# Reading a Minibinder's Interface with a DUF3825 Protein

A phenylalanine sits on a loop of our target, just after a glycine and a proline, offering its ring to a binding partner. What should a binder place against it, and against the surrounding surface? The target is a bacterial DUF3825 domain-containing protein, and our designs are variants of a 64-residue minibinder.

Target sequence: MITREEMLGALGTSATAQVVERFRGLAFIAPELLQRLADQALTEEWGRSNFALEKYLAVHIPWAIEQGAFSTSEDQIFFSAGHLQTRYGTPLYLVFERNDGPFDQLLYCKYAGTNPSAPNFPSPPEIPAVPEINKGSEIVMLHDHILGDNADRVPFLRDTPPVAQMCAISGAIQWSLNSNLEISYYYFGTMSFLAPLYLQSRENITEAPDLIAPVQVNRDNLVVRTVLTPHMPYANARVAVERHDKLPAWMLSAWNAHSTELSDTQVENPEQAQ

Starting binder: MLSKEEQNEIRREQIKELGDLIAEIKKEYEKTGKGDDFAKDEYEITKYDIESIMHKLWSEIKAN

Computed backbone of the complex, before any changes:
């Protein structure tokens, strides 16, 4: 019988930038099963190869393991597929077994659908309470990471002095929170907020922001460790809501635009023997 | 005409070659693509596509 501890061990080290790679140490889900899940769920735009759906599951399934939100029967493990449901309001499930092949993944997905042969049907983990935001709190930013490692995310600020860049980002965070634009965001057992940052125009907040700031709420301050591009946060925001229409449309649309750009950089196929 | 055993030996060789390809792609990503969001996503998608082929080959071995 596969245990919770064995599954947590298979997830590898908790490298936050490698959510999908961490999940792929635990489990393999075949493309047709991802597509079957996407086809049965209410329509969402999951991007090229359903990559956003895999990223969503890569956040959701480890969270379900941590919370004990799964069931076992013999050599099978049953999960809710999270906050996905059919147009009939029925939940979706995933069934895994131990991988029997010459692969590194511990688990192999056998079933994705509404009617697994299970002794009981697990629920998704309970969404944690969102902390209250004191919007007057001091904003503490990790400027070396934001301005150094993430500089390429804000090319239009690149020639501005570092102090001015930090002021612009801090001011955009303040404006976003004062305008009630924050979005719930789940990250490794912690609920926080995303502040969409409009650094160039604030005329239409339904369009994608220039950046997004994950904001950690502490008693005496707000901490911003990084800034994200608009395509990066969908999976972690999606697990924090019951339906995708609770999120701004630009979040998934930004992922789809990113995926299209990846396709556009491919070279033409060579002459083929096909 | 190949026997079932000969067919499966070819599939096992293909799985091994695809695993070697993933290792090569990982090394190239670690040399040139770290810190680049597009390179990271392309690597992750490409690896998944290759792993999907490997699992499909394994499923064919089991069914043969």
């Amino acid at each position: 019988m596969i245990t919770r501890e064995e599954m947590l061990g298979a997830l590898g080290t908790s490298a936050t930038a490698q959510v999908v790679e961490r999940f792929r140490g635990l489990a393999f889900i075949a493309p047709e099963l991802l597509q079957r899940l996407a086809d049965q769920a209410l329509t969402e735009e999951w991007g090229r190869s359903n990559f956003a759906l895999e990223k969503y599951l890569a956040v959701h399934i480890p969270w379900a393991i941590e919370q004990g939100a799964f069931s076992t029967s013999e050599d099978q493990i049953f999960f809710s597929a999270g906050h996905l449901q059919t147009r009939y309001g029925t939940p979706l499930y995933l069934v895994f077994e131990r991988n029997d092949g010459p692969f590194d993944q511990l688990l192999y997905c056998k079933y994705a659908g509404t009617n697994p042969s299970a002794p009981n049907f697990p629920s998704p983990p309970e969404i944690p309470a969102v902390p209250e935001i004191n919007k007057g709190s001091e904003i503490v930013m990790l400027h070396d990471h934001i301005l150094g490692d993430n500089a390429d995310r804000v090319p239009f600020l690149r020639d501005t002095p570092p102090v001015a860049q930090m002021c612009a980002i801090s001011g955009a965070i303040q404006w976003s929170l004062n305008s009630n634009l924050e979005i719930s965001y789940y990250y490794f057992g912690t609920m926080s907020f995303l502040a969409p940052l409009y650094l160039q125009s604030r005329e239409n907040i339904t369009e994608a922001p220039d950046l997004i700031a994950p904001v950690q709420v502490n008693r005496d301050n707000l901490v911003v460790r990084t800034v994200l591009t608009p395509h990066m946060p969908y999976a972690n925001a999606r697990v924090a809501v019951e339906r995708h229409d609770k999120l701004p449309a630009w979040m998934l649309s930004a992922w789809n635009a990113h995926s299209t750009e990846l396709s556009d950089t491919q070279v033409e196929n060579p002459e083929q023997a096909q | 005409m190949l026997s079932k055993e000969e067919q499966n030996e070819i599939r096992r060789e293909q799985i091994k070659e695809l695993g070697d390809l993933i290792a090569e792609i990982k090394k190239e990503y670690e040399k040139t693509g770290k810190g680049d969001d597009f390179a990271k996503d392309e690597y992750e998608i490409t690896k998944y596509d290759i792993e999907s082929i490997m699992h499909k080959l394994w499923s064919e071995i089991k069914a043969n």

Every structure and outcome here comes from computation, with no affinity measured.

At the start, the binder's second helix lies along the target. Binder Ile45 meets target Arg48 and Phe51, binder Tyr48 rests by target Phe28 and Pro31, and binder Met54, His55 and Trp58 gather around that loop phenylalanine, Phe103. Each step makes substitutions in the running best binder and is judged against it.

## Step 1: D41F/S52W/W58L

Could D41F/S52W/W58L weaken the interaction with the target?

Result: Yes, it is predicted to weaken it greatly, so we keep the start.

On helix 2, Asp41 originally touches target Phe51, Ser52 touches target Pro31, and Trp58 lies against the Phe103 loop while hydrogen-bonding to target Asp100. The variant cannot be placed reliably. Crowding at 41 and 52 or the missing indole could each be responsible.

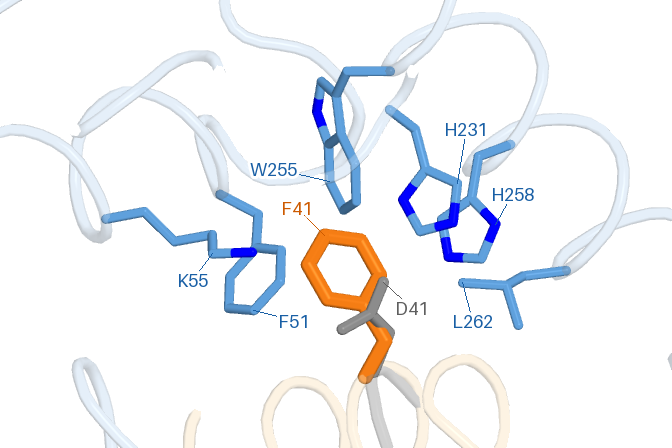
D41F, with the variant laid onto the earlier pose, shows the old side chain in gray, the new in orange, and target residues including Phe51, Lys55 and Leu262 in blue. Each close-up shows one of several predicted models, with close polar atoms joined by dashes; the text follows the consensus of the predictions, so the two can differ.

## Step 2: D37P/F38I/Y48Q

What happens to binding when the binder carries D37P/F38I/Y48Q?

Result: Predicted binding deteriorates sharply, and the start stays.

Binder Asp37 and Phe38 have no steady contacts, whereas Tyr48 nestles among target Arg24, Phe28, Pro31 and Leu34 and hydrogen-bonds to the Ile29 backbone. No dependable pose emerges for the variant. Glutamine may be too polar for this pocket, and proline may disturb helix 2.

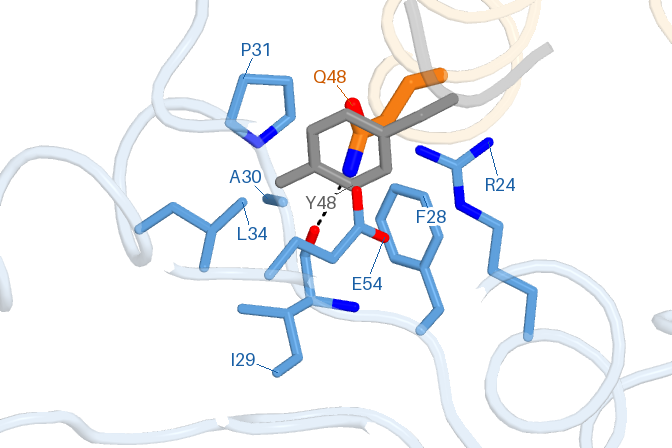
Y48Q is shown with target Arg24, Phe28, Ile29 and Pro31.

## Step 3: F38Y/Y48F/S52A

Does F38Y/Y48F/S52A favour or disfavour binding?

Result: It strongly disfavours modelled binding and is set aside.

Position 38 gains a hydroxyl, while 48 and 52, both beside target Pro31, lose theirs. Phenylalanine cannot make tyrosine's hydrogen bond, but with simultaneous changes and no trustworthy pose, we cannot blame that loss.

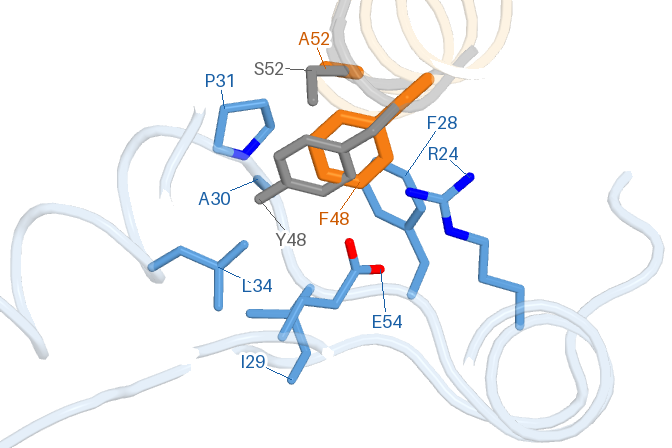
Y48F and S52A appear with target Phe28, Ile29 and Pro31.

## Step 4: Y48L

Can we order Y48L without worrying about losing binding?

Result: By the prediction, yes: binding should hold about steady. The start remains the running best.

Leucine still touches target Arg24, Phe28 and Pro31, but gives up Leu34 and the Ile29 hydrogen bond. New contacts elsewhere, with target Met232, Leu262 and Phe28, may compensate. Apparently the hydrogen bond is dispensable here.

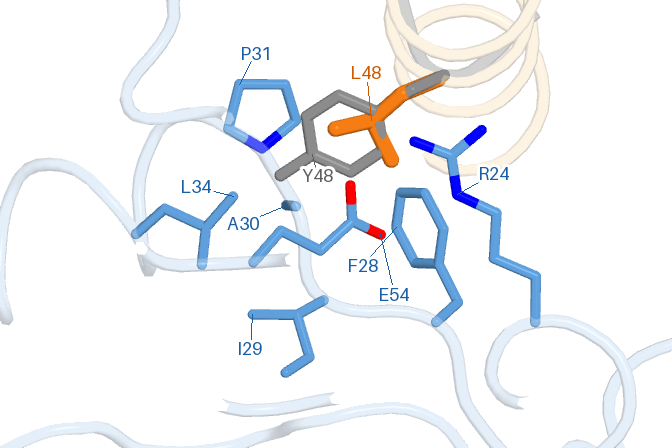
Y48L is shown among target Arg24, Phe28, Pro31 and Leu34.

## Step 5: F38Y

Could F38Y weaken the interaction?

Result: Yes, weaker binding is predicted, so Phe38 stays.

Neither ring touches the target steadily. Yet the binder shifts, and its Asp41, Glu44 and Ile45 all lose target Phe51. That loss may explain the drop, though the contacts do not show why a hydroxyl causes the shift.

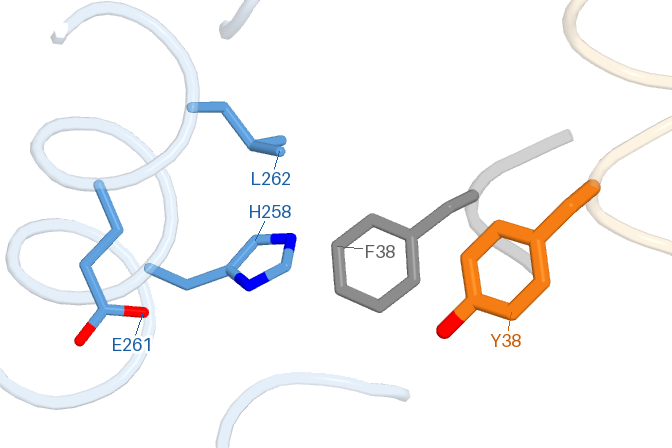
F38Y appears with target His258, Glu261 and Leu262.

## Step 6: E42L

What happens to binding when the binder carries E42L?

Result: Predicted binding improves, and this becomes the running best.

Position 42, on helix 2, trades a salt bridge with target Arg48 for packing against target Thr265 and Val267. Nearby, binder Asp37, Phe38 and Asp41 gain target Met232, Thr265 and Leu262 respectively, although binder His55 loses target Tyr108. Covering nonpolar surface seems worth more here than the charge pair.

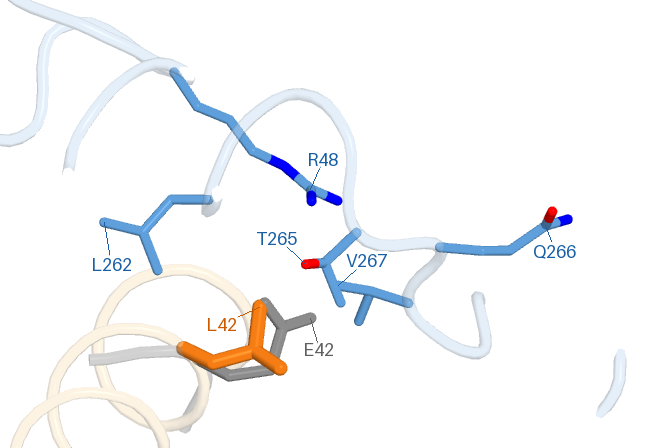
E42L is shown with target Arg48, Thr265 and Val267.

## Step 7: D49E/H55Y/S59H

Does D49E/H55Y/S59H favour or disfavour binding?

Result: It favours computed binding, and all three substitutions carry forward.

Along helix 2, the longer Glu49 keeps a hydrogen bond to target Ser49 and adds a salt bridge to target Arg48. Tyr55 retains histidine's contacts with target Phe28 and Phe103, reaches Tyr108, and hydrogen-bonds to Asn99 and Gln105. His59 touches and hydrogen-bonds to target Tyr108, where serine had no steady partner. Extra reach plausibly helps, but we cannot divide the credit.

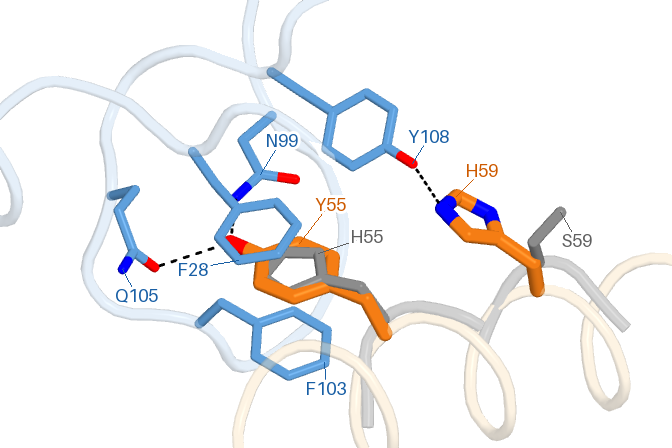
H55Y and S59H appear with target Asn99, Phe103, Gln105 and Tyr108.

## Step 8: K40H/E49L/K56H

Can we order K40H/E49L/K56H and expect to keep binding?

Result: No, predicted binding drops steeply, and the running best stands.

Both binder lysines only graze the target. His40 gains a hydrogen bond to target Glu21, His56 finds no steady partner, and Leu49 forfeits the links to target Arg48 and Ser49. The binder also shifts, its Asp37 leaving target His231 and Met232. The lost polar links are a plausible cause, though not an isolated one.

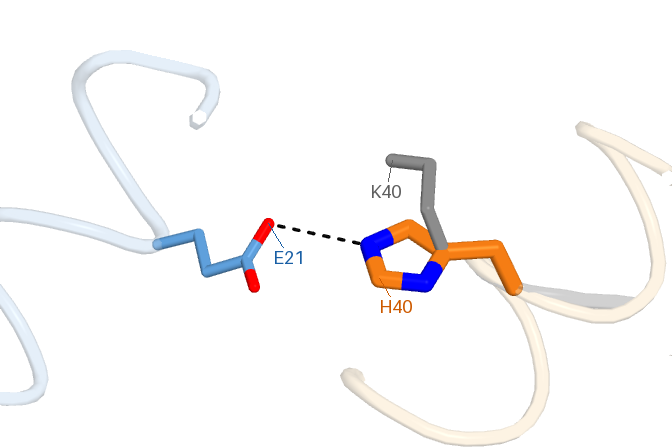
K40H is shown with target Glu21, the old binder laid onto the new pose.

## Step 9: K34I/F38V/E51M

Could K34I/F38V/E51M weaken the interaction?

Result: Unlikely; it is predicted to strengthen it, giving a new running best.

Binder position 34, in a loop, has no steady contact before or after. Phe38 by now touches target His258, Glu261 and Leu262, and valine keeps only Glu261. Where Glu51 merely brushed target Phe28 and Gln105, Met51 settles against Phe28 and Phe103. Binder Ile22 also reaches Phe103, though Trp58 leaves it. Flexible, nonpolar methionine suits aromatic rings, which may account for part of the gain.

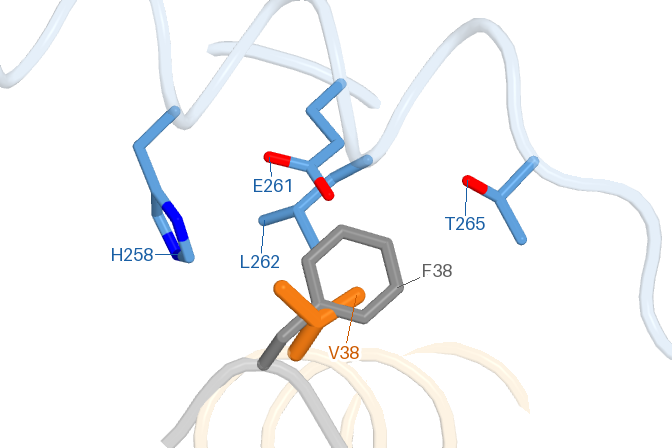
F38V appears with target His258, Glu261 and Leu262.

## Step 10: I45Q

What happens to binding with I45Q?

Result: Modelled binding deteriorates greatly, so Ile45 stays.

In the middle of the interface, Ile45 presses against target Arg48, Phe51 and Leu262. Glutamine only skims target Arg24, the binder moves, and its Asp41 loses Phe51 too. This lone substitution suggests that a hydrophobic side chain here seats helix 2.

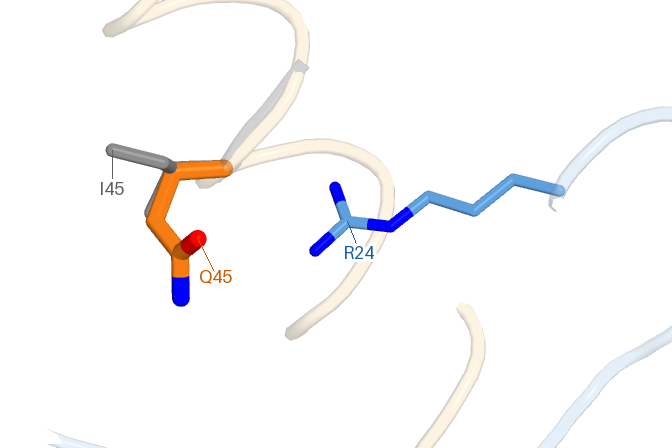
I45Q is shown with target Arg24, the old binder laid onto the new pose.

## Step 11: M54F/Y55F/K56E

Does M54F/Y55F/K56E favour or disfavour binding?

Result: It heavily disfavours predicted binding and is dropped.

In the running best, Met54 touches target Phe103, Tyr55 hydrogen-bonds to target Asn99 and Gln105, and Lys56 grazes target Glu32. The variant has no reliable placement. A rigid ring at 54, the missing hydroxyl at 55 and charge repulsion at 56 are all candidate causes.

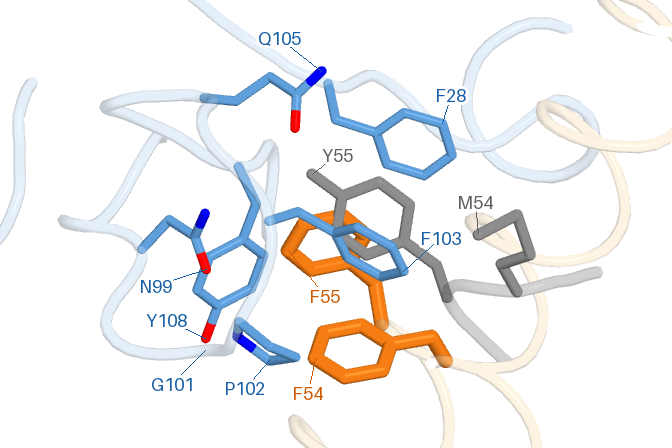
Y55F and M54F appear with target Phe28, Asn99, Phe103 and Gln105.

## Step 12: E24D

Can we order E24D without worrying about losing binding?

Result: Yes, computed binding holds roughly steady, though the substitution is not carried forward.

Neither acid at this helix 1 position contacts the target steadily, which probably explains the indifference. Binder Lys47 loses its salt bridge to target Glu21 at no evident cost.

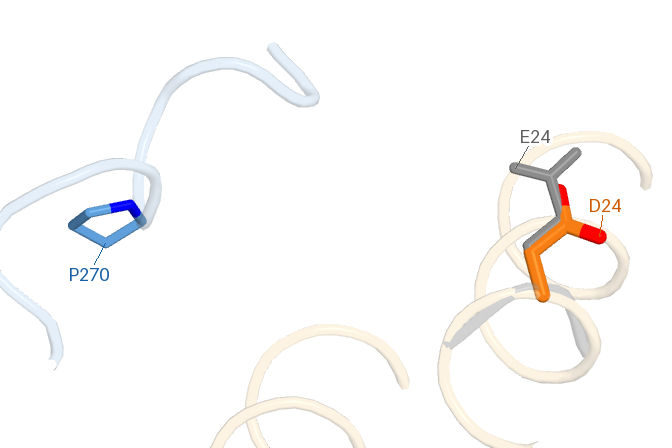
E24D is shown with target Pro270.

## Step 13: D37P/V38I/Y48M

Could D37P/V38I/Y48M weaken the interaction?

Result: Yes, it is expected to weaken it, and we keep the running best.

Proline gives up Asp37's hydrogen bond to target His231 and its contact with Met232. Ile38 touches target Glu261 as valine did. Met48 keeps target Phe28, Pro31 and Ser49 and adds Phe51, but loses Arg24, Leu34, Glu54 and the Ile29 bond. The losses at either 37 or 48 could matter.

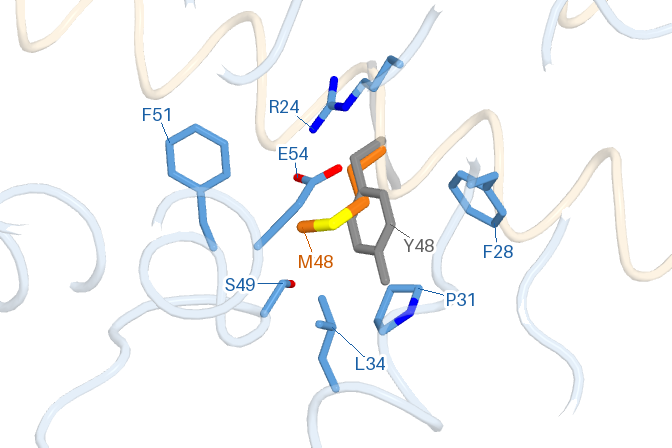
Y48M appears with target Arg24, Phe28, Pro31 and Phe51.

## Step 14: L21F/Y55I/K62N

What happens to binding when the binder carries L21F/Y55I/K62N?

Result: Predicted binding deteriorates severely, so none is kept.

On helix 1, Phe21 retains target Pro270 and adds Asn269. Ile55 still touches target Phe28, Phe103 and Tyr108, but its side chain cannot hydrogen-bond. Asn62 loses lysine's salt bridge to target Asp100, and binder Trp58 loses its bond there too. Together, these changes suggest that the target loop needs polar partners as well as packing.

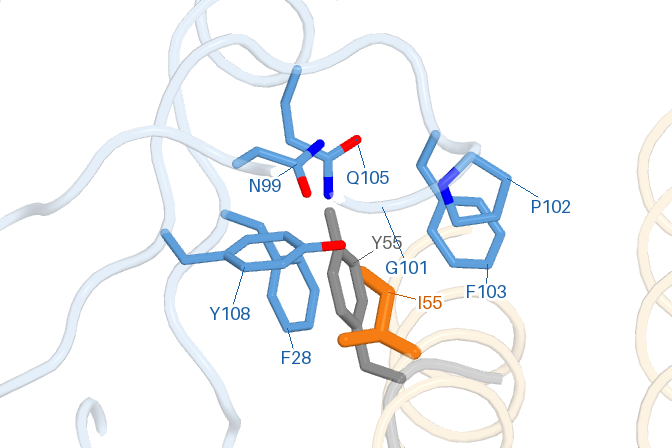
Y55I is shown with target Phe28, Asn99, Phe103 and Tyr108.

## Step 15: D41E/M51E/Y55H

Does D41E/M51E/Y55H favour or disfavour binding?

Result: It disfavours modelled binding by a wide margin, and the running best stands.

Glu41 preserves aspartate's contacts, including the salt bridge to target Lys55. Glu51 exchanges packing against target Phe28 and Phe103 for a hydrogen bond to Gln105. His55 still bonds to target Asn99 but loses Gln105, Gly101 and Pro102. Thinner coverage of this loop is a likely explanation.

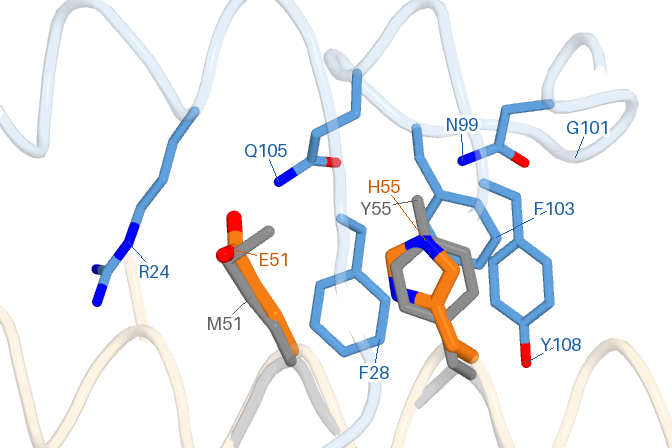
Y55H and M51E appear with target Phe28, Asn99, Phe103 and Gln105.

## Step 16: S52A

Can we order S52A and expect to keep binding?

Result: Yes, predicted binding stays about level. The running best retains serine.

Alanine rests against target Pro31 as serine does, so the hydroxyl appears unnecessary. Elsewhere, binder Thr46 loses target Val267 with little apparent effect.

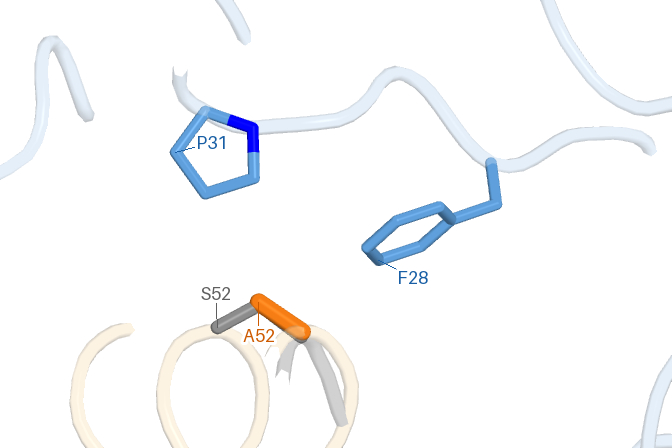
S52A is shown with target Phe28 and Pro31.

## What does this target want?

The best design overall carries K34I/F38V/E42L/D49E/E51M/H55Y/S59H, from steps 6, 7 and 9. It is predicted to bind far better than the start, with a confidently modelled interface.

Final binder: MLSKEEQNEIRREQIKELGDLIAEIKKEYEKTGIGDDVAKDLYEITKYEIMSIMYKLWHEIKAN

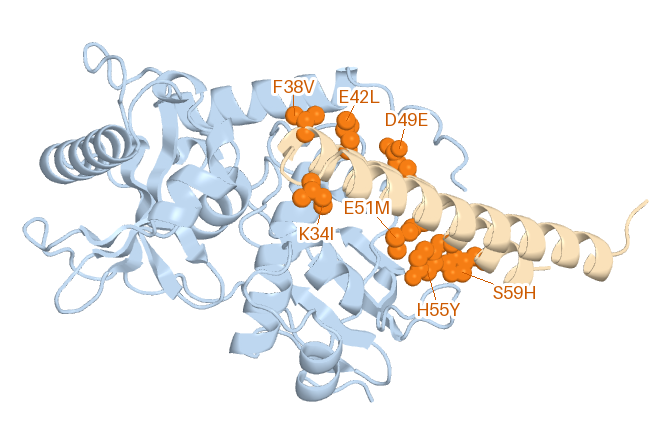
The whole final complex shows the target in pale blue, the binder in pale orange, and side chains that differ from the start as orange spheres.

The predictions favour a helix that covers nonpolar patches and makes polar links at their edges. Around target Phe28 and Phe103, they favour methionines at binder 51 and 54 and tyrosine at 55, which both packs and hydrogen-bonds. Binder Trp58 and Lys62 hold target Asp100, and His59 meets target Tyr108. These preferences rest on grouped substitutions.

Single substitutions support hydrophobic Leu42 and Ile45 against the target surface around Phe51, Leu262 and Thr265. Binder position 48 suits tyrosine, with leucine tolerated in the starting design, and 52 accepts serine or alanine. Acidic side chains at binder 37, 41 and 49 pair with target His231, Lys55 and Arg48 respectively.

The predictions argue against glutamine at 45 and tyrosine at 38. With less certainty about individual causes, they also disfavour combinations that put proline at 37, add bulky rings at 41 and 52, or strip away the polar contacts of Glu49, Tyr55, Trp58 and Lys62.